# Mutating a minibinder beside an exposed tryptophan

A tryptophan on a helix is the landmark of this site, offering a broad aromatic surface beside the edge of a β-sheet. The target is a bacterial gamma-butyrobetaine hydroxylase-like N-terminal domain-containing protein, and its partner is a 63-residue minibinder. All structures and binding effects here are computed estimates that only experiments could confirm.

Target sequence: MAGLKPNTPQPTALTLHQGARMLDIAFDDGSAFSLPCEYLRVYSPSAEVRGHGAGPGVLQTGKREVNIVAIEPVGNYAVKLVFDDGHDSGLYSWDWLFELGRDQTTLWQDYLDKLTAHGASRDQSSNASRDRLDNASRAPQRHD

Starting binder: QIKLIREALEKFREEMKKGEEEALLLIIHKGKFQIFPVPDKNKEYKKEMERLEKLLEEVEKEQ

Predicted structure:
């Protein structure tokens, strides 16, 4: 559980940039991450995304332009992120946020690989075009 | 830790003054959450700025 031990990194500040669709997180161990809203959405810890039981999670598609519209503290260990696509069931513990930040490059590539394997797209649009190229950060803002 | 909070507050204070970006700061200080929006226009600007400045003053005294 979040806050299980004194050496578990704890956030000190979260800054949501709705224009950039980025969430910046600073932890008390000095680490800091910038996480795209899309990345947070497709790795939501909710049962809706992770699945219910032994099955694999549900591959999220069409989330390129999703934004966060609210952040709601939960206890002393997590925040609920409310997305503009109506998803609000994910409880992001400090441990999970840190893992997402630490492993961002790998986890994002894993997601892209799953999209490719399923012939799926980050775009909601009727355009299956592309890719999928412009990589402005560790997590894409645009389908490239 | 308290230095990181001060820096985040100072940076966000400048964002509030500019008002150019829709943004929100959540600070975790002494086990409490404080949330600061970039205020819409001028209805809440003074109130939110005072609240931010008061927290910044408190944080500065702790250094």
């Amino acid at each position: 559980m979040a806050g299980l031990k004194p050496n578990t990194p704890q956030p000190t500040a979260l800054t949501l940039h709705q224009g950039a669709r980025m969430l910046d997180i600073a932890f008390d161990d000095g680490s800091a991450f910038s996480l795209p809203c899309e990345y947070l959405r497709v790795y939501s810890p909710s049962a809706e995304v992770r699945g219910h039981g032994a099955g694999p999670g549900v591959l999220q598609t069409g989330k390129r332009e999703v934004n966060i519209v609210a952040i709601e503290p939960v206890g002393n260990y997590a925040v609920k992120l409310v997305f503009d696509d109506g998803h609000d069931s994910g409880l992001y513990s400090w441990d999970w946020l840190f893992e997402l930040g630490r492993d961002q490059t790998t986890l994002w590539q894993d997601y892209l690989d799953k999209l490719t394997a399923h012939g799926a797209s980050r775009d909601q649009s009727s355009n299956a075009s592309r890719d999928r190229l412009d990589n402005a950060s560790r997590a894409p803002q645009r389908h490239d | 830790q308290i230095k990181l909070i001060r820096e985040a507050l100072e940076k966000f204070r400048e964002e509030m003054k500019k008002g150019e970006e829709e943004a929100l700061l959540l600070i975790i200080h002494k086990g409490k959450f404080q949330i600061f929006p970039v205020p819409d226009k001028n209805k809440e600007y003074k109130k939110e700025m005072e609240r931010l400045e008061k927290l910044l003053e408190e944080v500065e005294k702790e250094q």

In the starting model, binder residues Glu22, Leu24, Leu26 and Ile28 make backbone hydrogen bonds with target Gln18, Leu16, Leu14 and Thr12, respectively. Binder Ile28 and Phe33 rest against the tryptophan, Trp94.

A script picks the mutations. Each mutant is built from, and compared with, the best design so far: the incumbent.

## What does His29→Tyr do?

Predicted binding is sharply reduced, and the starting design stays. His29, on the binder's first strand, has no lasting contact with the target, yet the mutant cannot be placed reliably. The contacts do not explain why.

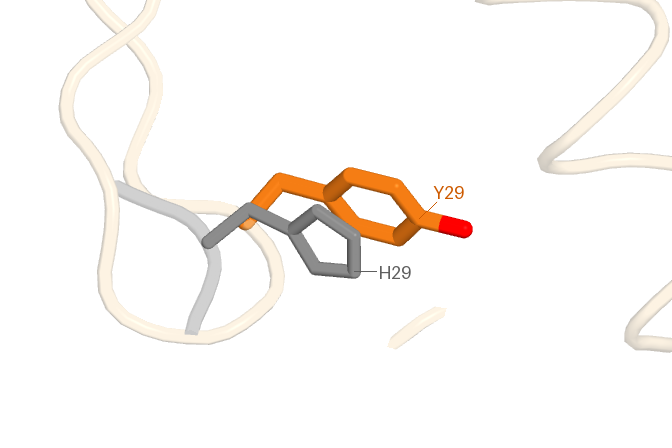
His29→Tyr, with the old side chain gray and the new one orange; target residues, blue in close-ups, are too distant to appear here. In every panel, a dashed line is a polar contact in that particular model; the text follows the consensus of the predictions, so the two can differ.

## How do Glu22→Lys and Pro37→Arg fare together?

This mutant is a much better predicted binder and becomes the incumbent. Lys22, in a binder loop, keeps the backbone bond and packing that glutamate has with target Gln18. Position 37, on the second strand, makes no stable target contact either way, and binder Ile27 loses its packing against target Ala13.

With no contact gained, the cause is uncertain. Removing proline may suit the strand, or the added positive charge may help, but neither mutation is tested alone.

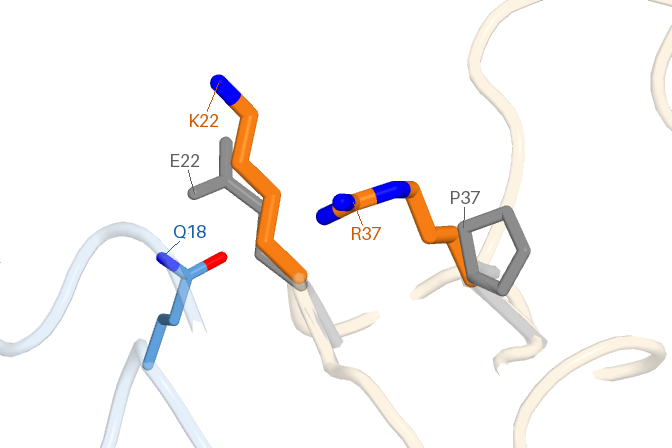
Glu22→Lys and Pro37→Arg, with target Gln18.

## What comes of Leu4→Thr and Leu25→Tyr?

The pair is far inferior by the score and is dropped. In the incumbent, Leu4 on the first helix grazes target Thr12, Phe27 and Asp28, while Leu25 brushes target Ala13, Leu14 and Thr15. The mutant has no dependable docked structure. Tyrosine might crowd the paired strands, or threonine might weaken the helix.

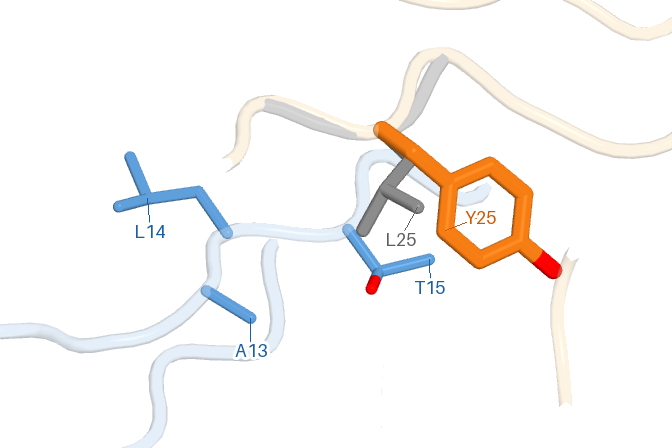
Leu25→Tyr beside target Ala13, Leu14 and Thr15.

## What about Lys22→Arg, Leu24→Met, Leu25→Tyr and Ile28→Met?

These four are expected to reduce affinity greatly, so none is kept. They lie along the binder's pairing edge, where Leu24 fits against target Leu16 and Ile71, and Ile28 against target Pro11, Thr12 and Trp94. The new side chains may disturb that fit, but the modelled complex is too uncertain to show how.

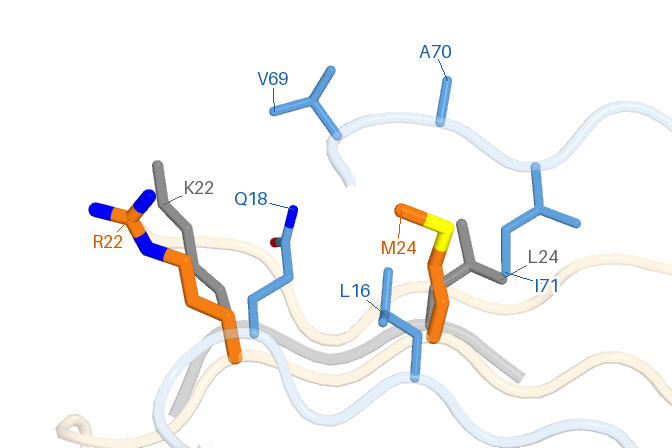
Leu24→Met and Lys22→Arg near target Leu16, Gln18 and Ile71.

## Where do Gln1→Ser, Lys22→Glu, Ala23→Asn and Arg37→Lys lead?

They give a much poorer predicted binder, and the incumbent holds. No clear binding arrangement emerges. Restoring the negative charge at binder position 22 could contribute, as could putting asparagine, a weak strand former, where Ala23 skims target Leu16 and Gln18.

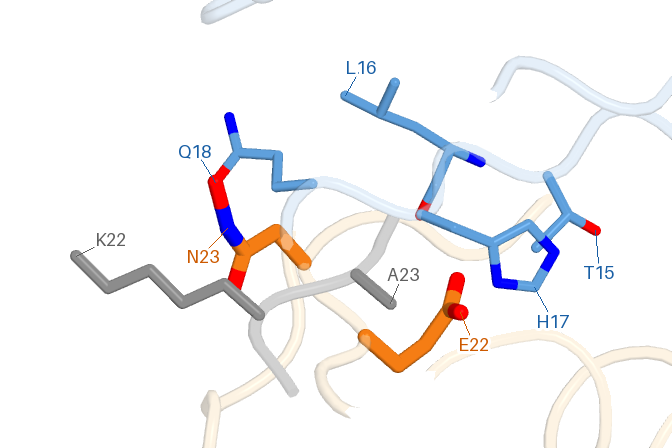
Lys22→Glu and Ala23→Asn along target Thr15, Leu16, His17 and Gln18.

## How do Leu4→Met, Ala23→Gln, Leu24→Gln and Leu25→Ala combine?

Predicted binding is greatly reduced, and the set is discarded. New contacts do form: Met4 reaches target Ala26, Phe27 and Gly30, Gln23 hydrogen-bonds to target His17, and Gln24 bonds to the backbone of target Val69.

However, position 24 gives up target Ile71, binder Phe12 leaves target Thr15, and binder Glu21 loses His17. The new polar bonds may not repay the lost packing and the cost of taking glutamine out of water.

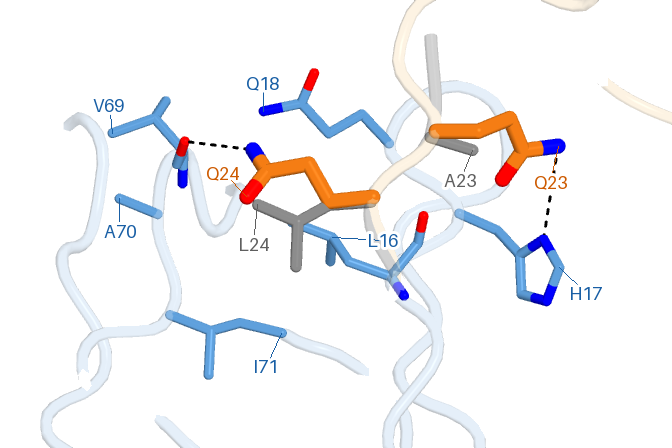
Leu24→Gln and Ala23→Gln near target Leu16, His17, Val69 and Ile71.

## What does Gln1→Ser do alone?

Predicted binding is improved, and Ser1 joins the incumbent. Glutamine at the binder's tip only grazes target Thr12 and Asp28, whereas serine settles against Asp28, perhaps because a short polar side chain fits more easily. The gain comes although binder Glu21 loses a hydrogen bond to target His17.

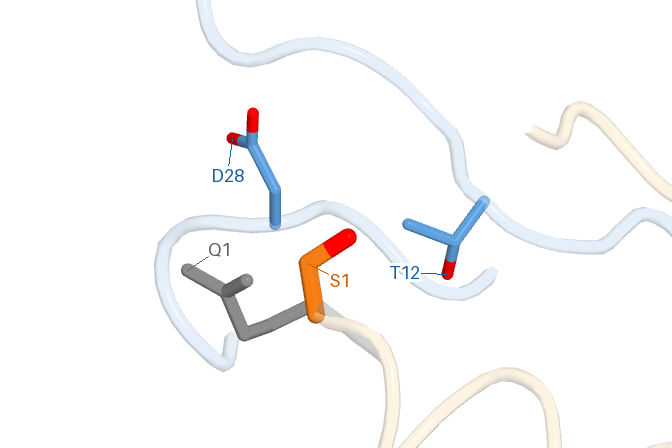
Gln1→Ser with target Thr12 and Asp28.

## Does Ile28→Leu make a difference?

The swap is expected to reduce affinity substantially, so isoleucine stays. Leucine keeps the backbone bond to target Thr12 but loses the packing against Pro11, Thr12 and Trp94, while binder Ile27 regains target Ala13. The two side chains are isomers, which suggests that shape matters in this corner.

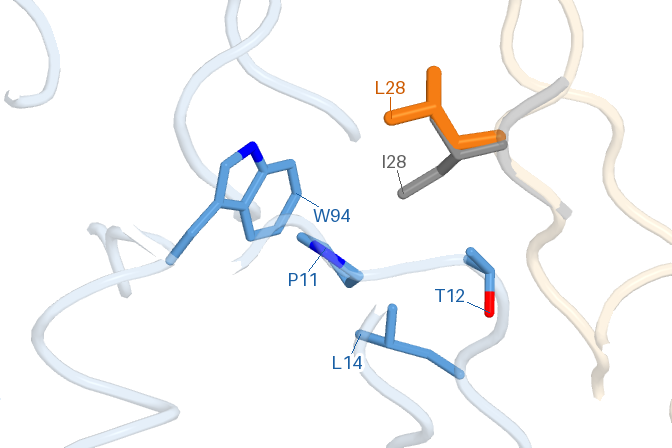
Ile28→Leu among target Pro11, Thr12, Leu14 and Trp94.

## What follows from Phe12→Tyr and Glu21→Pro?

By the score this mutant is far inferior, and it is set aside. In the incumbent, Phe12 leans on target Thr15, while Glu21 lies against target His17 and Gly19 and hydrogen-bonds to the backbones of Gly19 and Ala20. Proline has no polar side chain and restricts the loop, which may be why no convincing complex emerges, though tyrosine could share the blame.

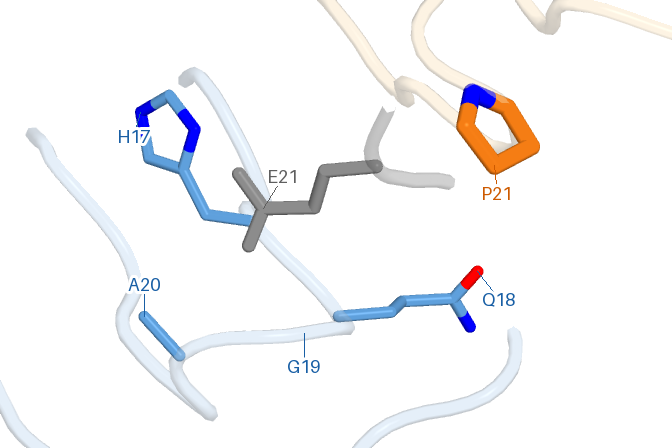
Glu21→Pro, overlaid on the incumbent's pose, with target His17, Gln18, Gly19 and Ala20.

## How do Leu24→Tyr and Leu25→Met compare with the leucines?

The result is a far poorer predicted binder, and both leucines remain. Tyr24 retains the contacts with target Leu16 and Ile71 and adds a hydrogen bond to the Ile71 backbone. Met25 meets target Thr15 as leucine does. These contacts leave the loss unexplained.

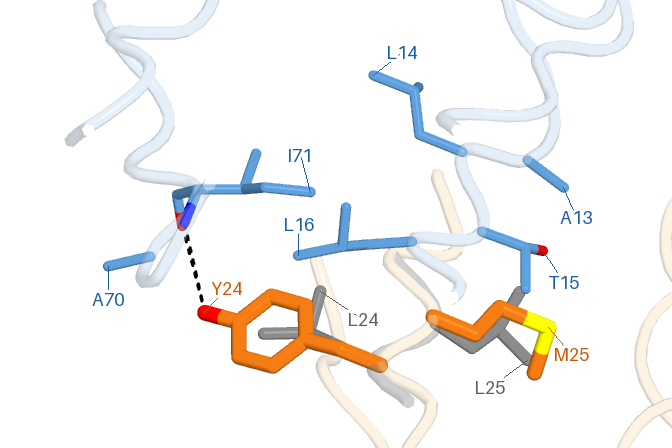
Leu24→Tyr and Leu25→Met near target Thr15, Leu16 and Ile71.

## What happens with Leu4→Ile, Ile28→Leu, Phe33→Pro and Gln34→Tyr?

Together they are expected to enhance affinity, and all four enter the incumbent. Ile4 rests on target Asp28, which leucine only brushes. Pro33 keeps target Pro73 but gives up Asn76 and Trp94, and position 34 still has no regular target contact. Binder Leu26 and Ile27 pick up target Pro73 and Ala13, respectively.

Leu28 now packs against target Pro11 and Trp94, which it fails to do as a lone mutation. Removing the bulky Phe33 may give it room, although no mutant isolates that pairing.

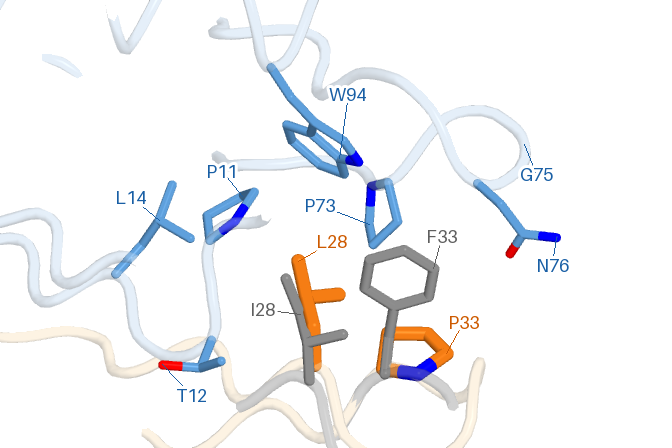
Ile28→Leu and Phe33→Pro with target Pro11, Pro73, Asn76 and Trp94.

## What do Ile4→Asn, Lys22→Glu, Leu24→Val and Ile27→Leu bring?

Predicted binding is strongly reduced, leaving the incumbent in place. Asn4 loses target Asp28, and the shorter Val24 holds target Leu16 but no longer reaches Ile71. Positions 22 and 27 keep their contacts. Lost packing is a plausible cause, possibly compounded by the charge reversal.

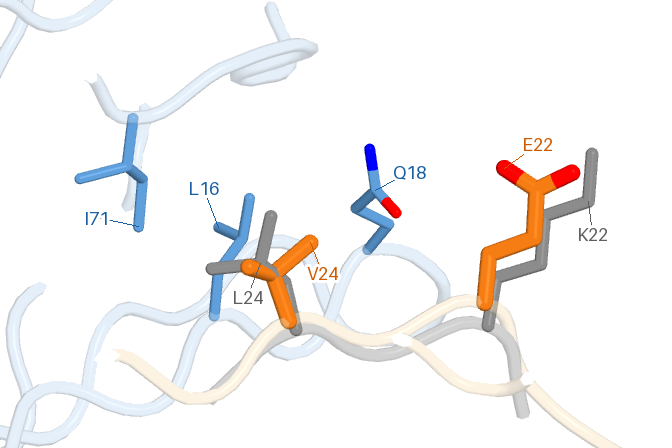
Leu24→Val and Lys22→Glu with target Leu16, Gln18 and Ile71.

## How does the binder take Ala23→Ser and Leu25→Tyr?

It becomes a much poorer predicted binder, so neither is adopted. Incumbent Ala23 lightly touches target Leu16 and Gln18, and Leu25 sits against target Thr15. Like both earlier mutants carrying Tyr25, this one finds no reliable placement. That casts suspicion on the large ring, though it is never tried alone.

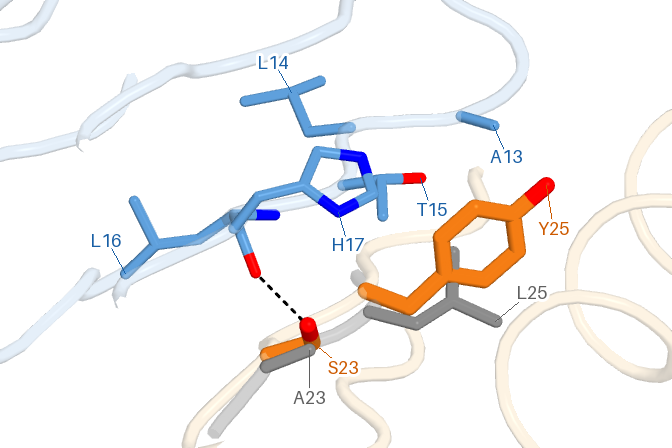
Leu25→Tyr and Ala23→Ser along target Ala13 through His17.

## Do Arg13→Leu and His29→Lys matter?

The mutant is far inferior by the score and is not retained. Neither position steadily touches the target, before or after. Elsewhere, binder Ile5 loses target Thr12 and binder Glu21 loses its bond to target Ala20, while binder Ile35 gains target Pro73. The effect may therefore be indirect, through the binder's own fold.

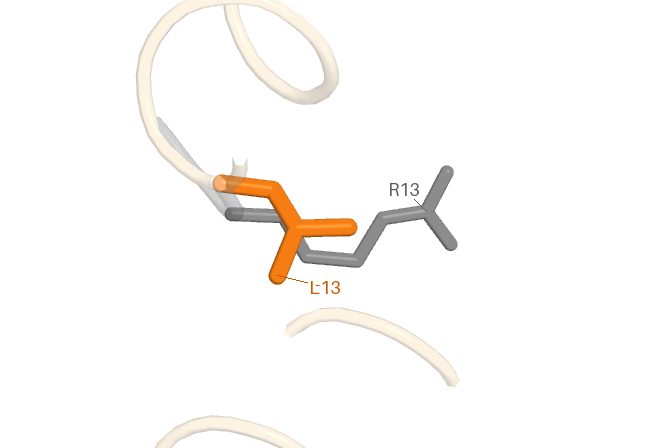
Arg13→Leu, with no target residue near enough to draw.

## What is the effect of Glu21→Tyr and Ile27→Phe?

A large reduction in affinity is expected, and the incumbent stands. Glu21 hydrogen-bonds to target His17, Gly19 and Ala20, and Ile27 lies against target Ala13. With both made aromatic, the binder's position becomes uncertain. Tyrosine probably cannot reproduce the glutamate's bonds, and phenylalanine may be too bulky.

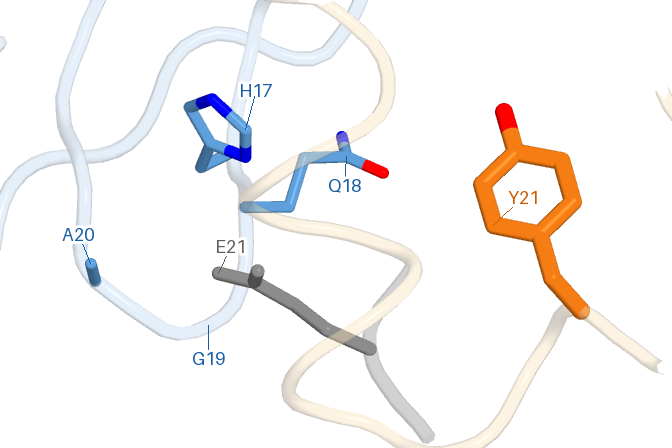
Glu21→Tyr, overlaid on the incumbent's pose, beside target His17, Gln18, Gly19 and Ala20.

## What does Lys32→Arg do?

Predicted binding is essentially unchanged, and lysine stays. Neither side chain engages the target consistently from this second-strand position, and both carry a positive charge.

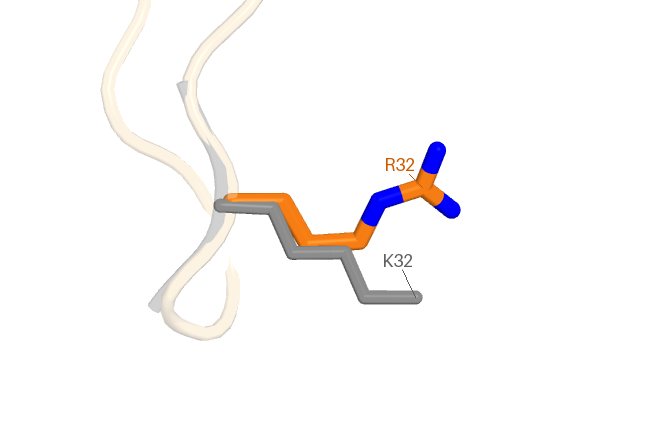
Lys32→Arg, with no target residue close enough to show.

## The resulting design

The overall best design is a far better predicted binder than the start, with a confidently modelled interface. It carries Gln1→Ser, Leu4→Ile, Glu22→Lys, Ile28→Leu, Phe33→Pro, Gln34→Tyr and Pro37→Arg.

Final binder: SIKIIREALEKFREEMKKGEEKALLLILHKGKPYIFRVPDKNKEYKKEMERLEKLLEEVEKEQ

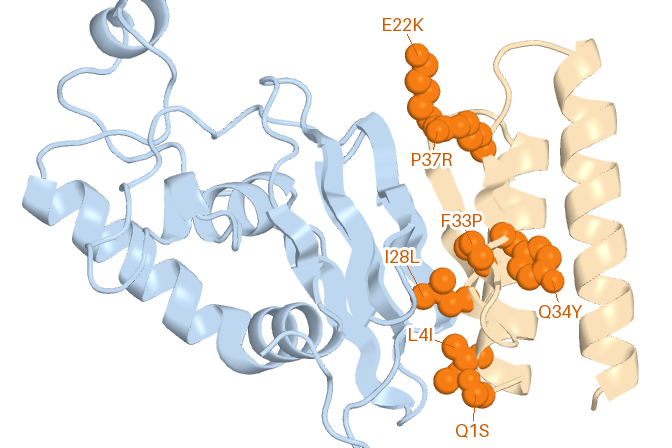
The final complex, with the target pale blue, the binder pale orange and side chains that differ from the start as orange spheres.

## What this target wants from a binder

The predictions favor a binder edge whose positions 22, 24, 26 and 28 pair with the backbone of target Gln18, Leu16, Leu14 and Thr12. Aliphatic side chains suit the strand: Leu24 spans target Leu16 and Ile71, Leu25 meets Thr15, Leu26 covers Leu14 and Pro73, and Ile27 meets Ala13. Position 28 should reach target Pro11 and Trp94, as isoleucine does alongside binder Phe33 and leucine does in the set containing Pro33.

Around that strand, the favored design has Glu21 bonding to target His17, Gly19 and Ala20, with lysine next door at 22. Its helix lays hydrophobic Ile4, Ile5 and Phe12 against target Asp28, Thr12 and Thr15, and a small serine is preferred to glutamine at position 1.

The predictions argue against tyrosine at binder position 29. More tentatively, since these mutations come in groups, they discourage tyrosine at 25, glutamate at 22, and replacing Glu21 or Leu24, even when the replacement adds a hydrogen bond.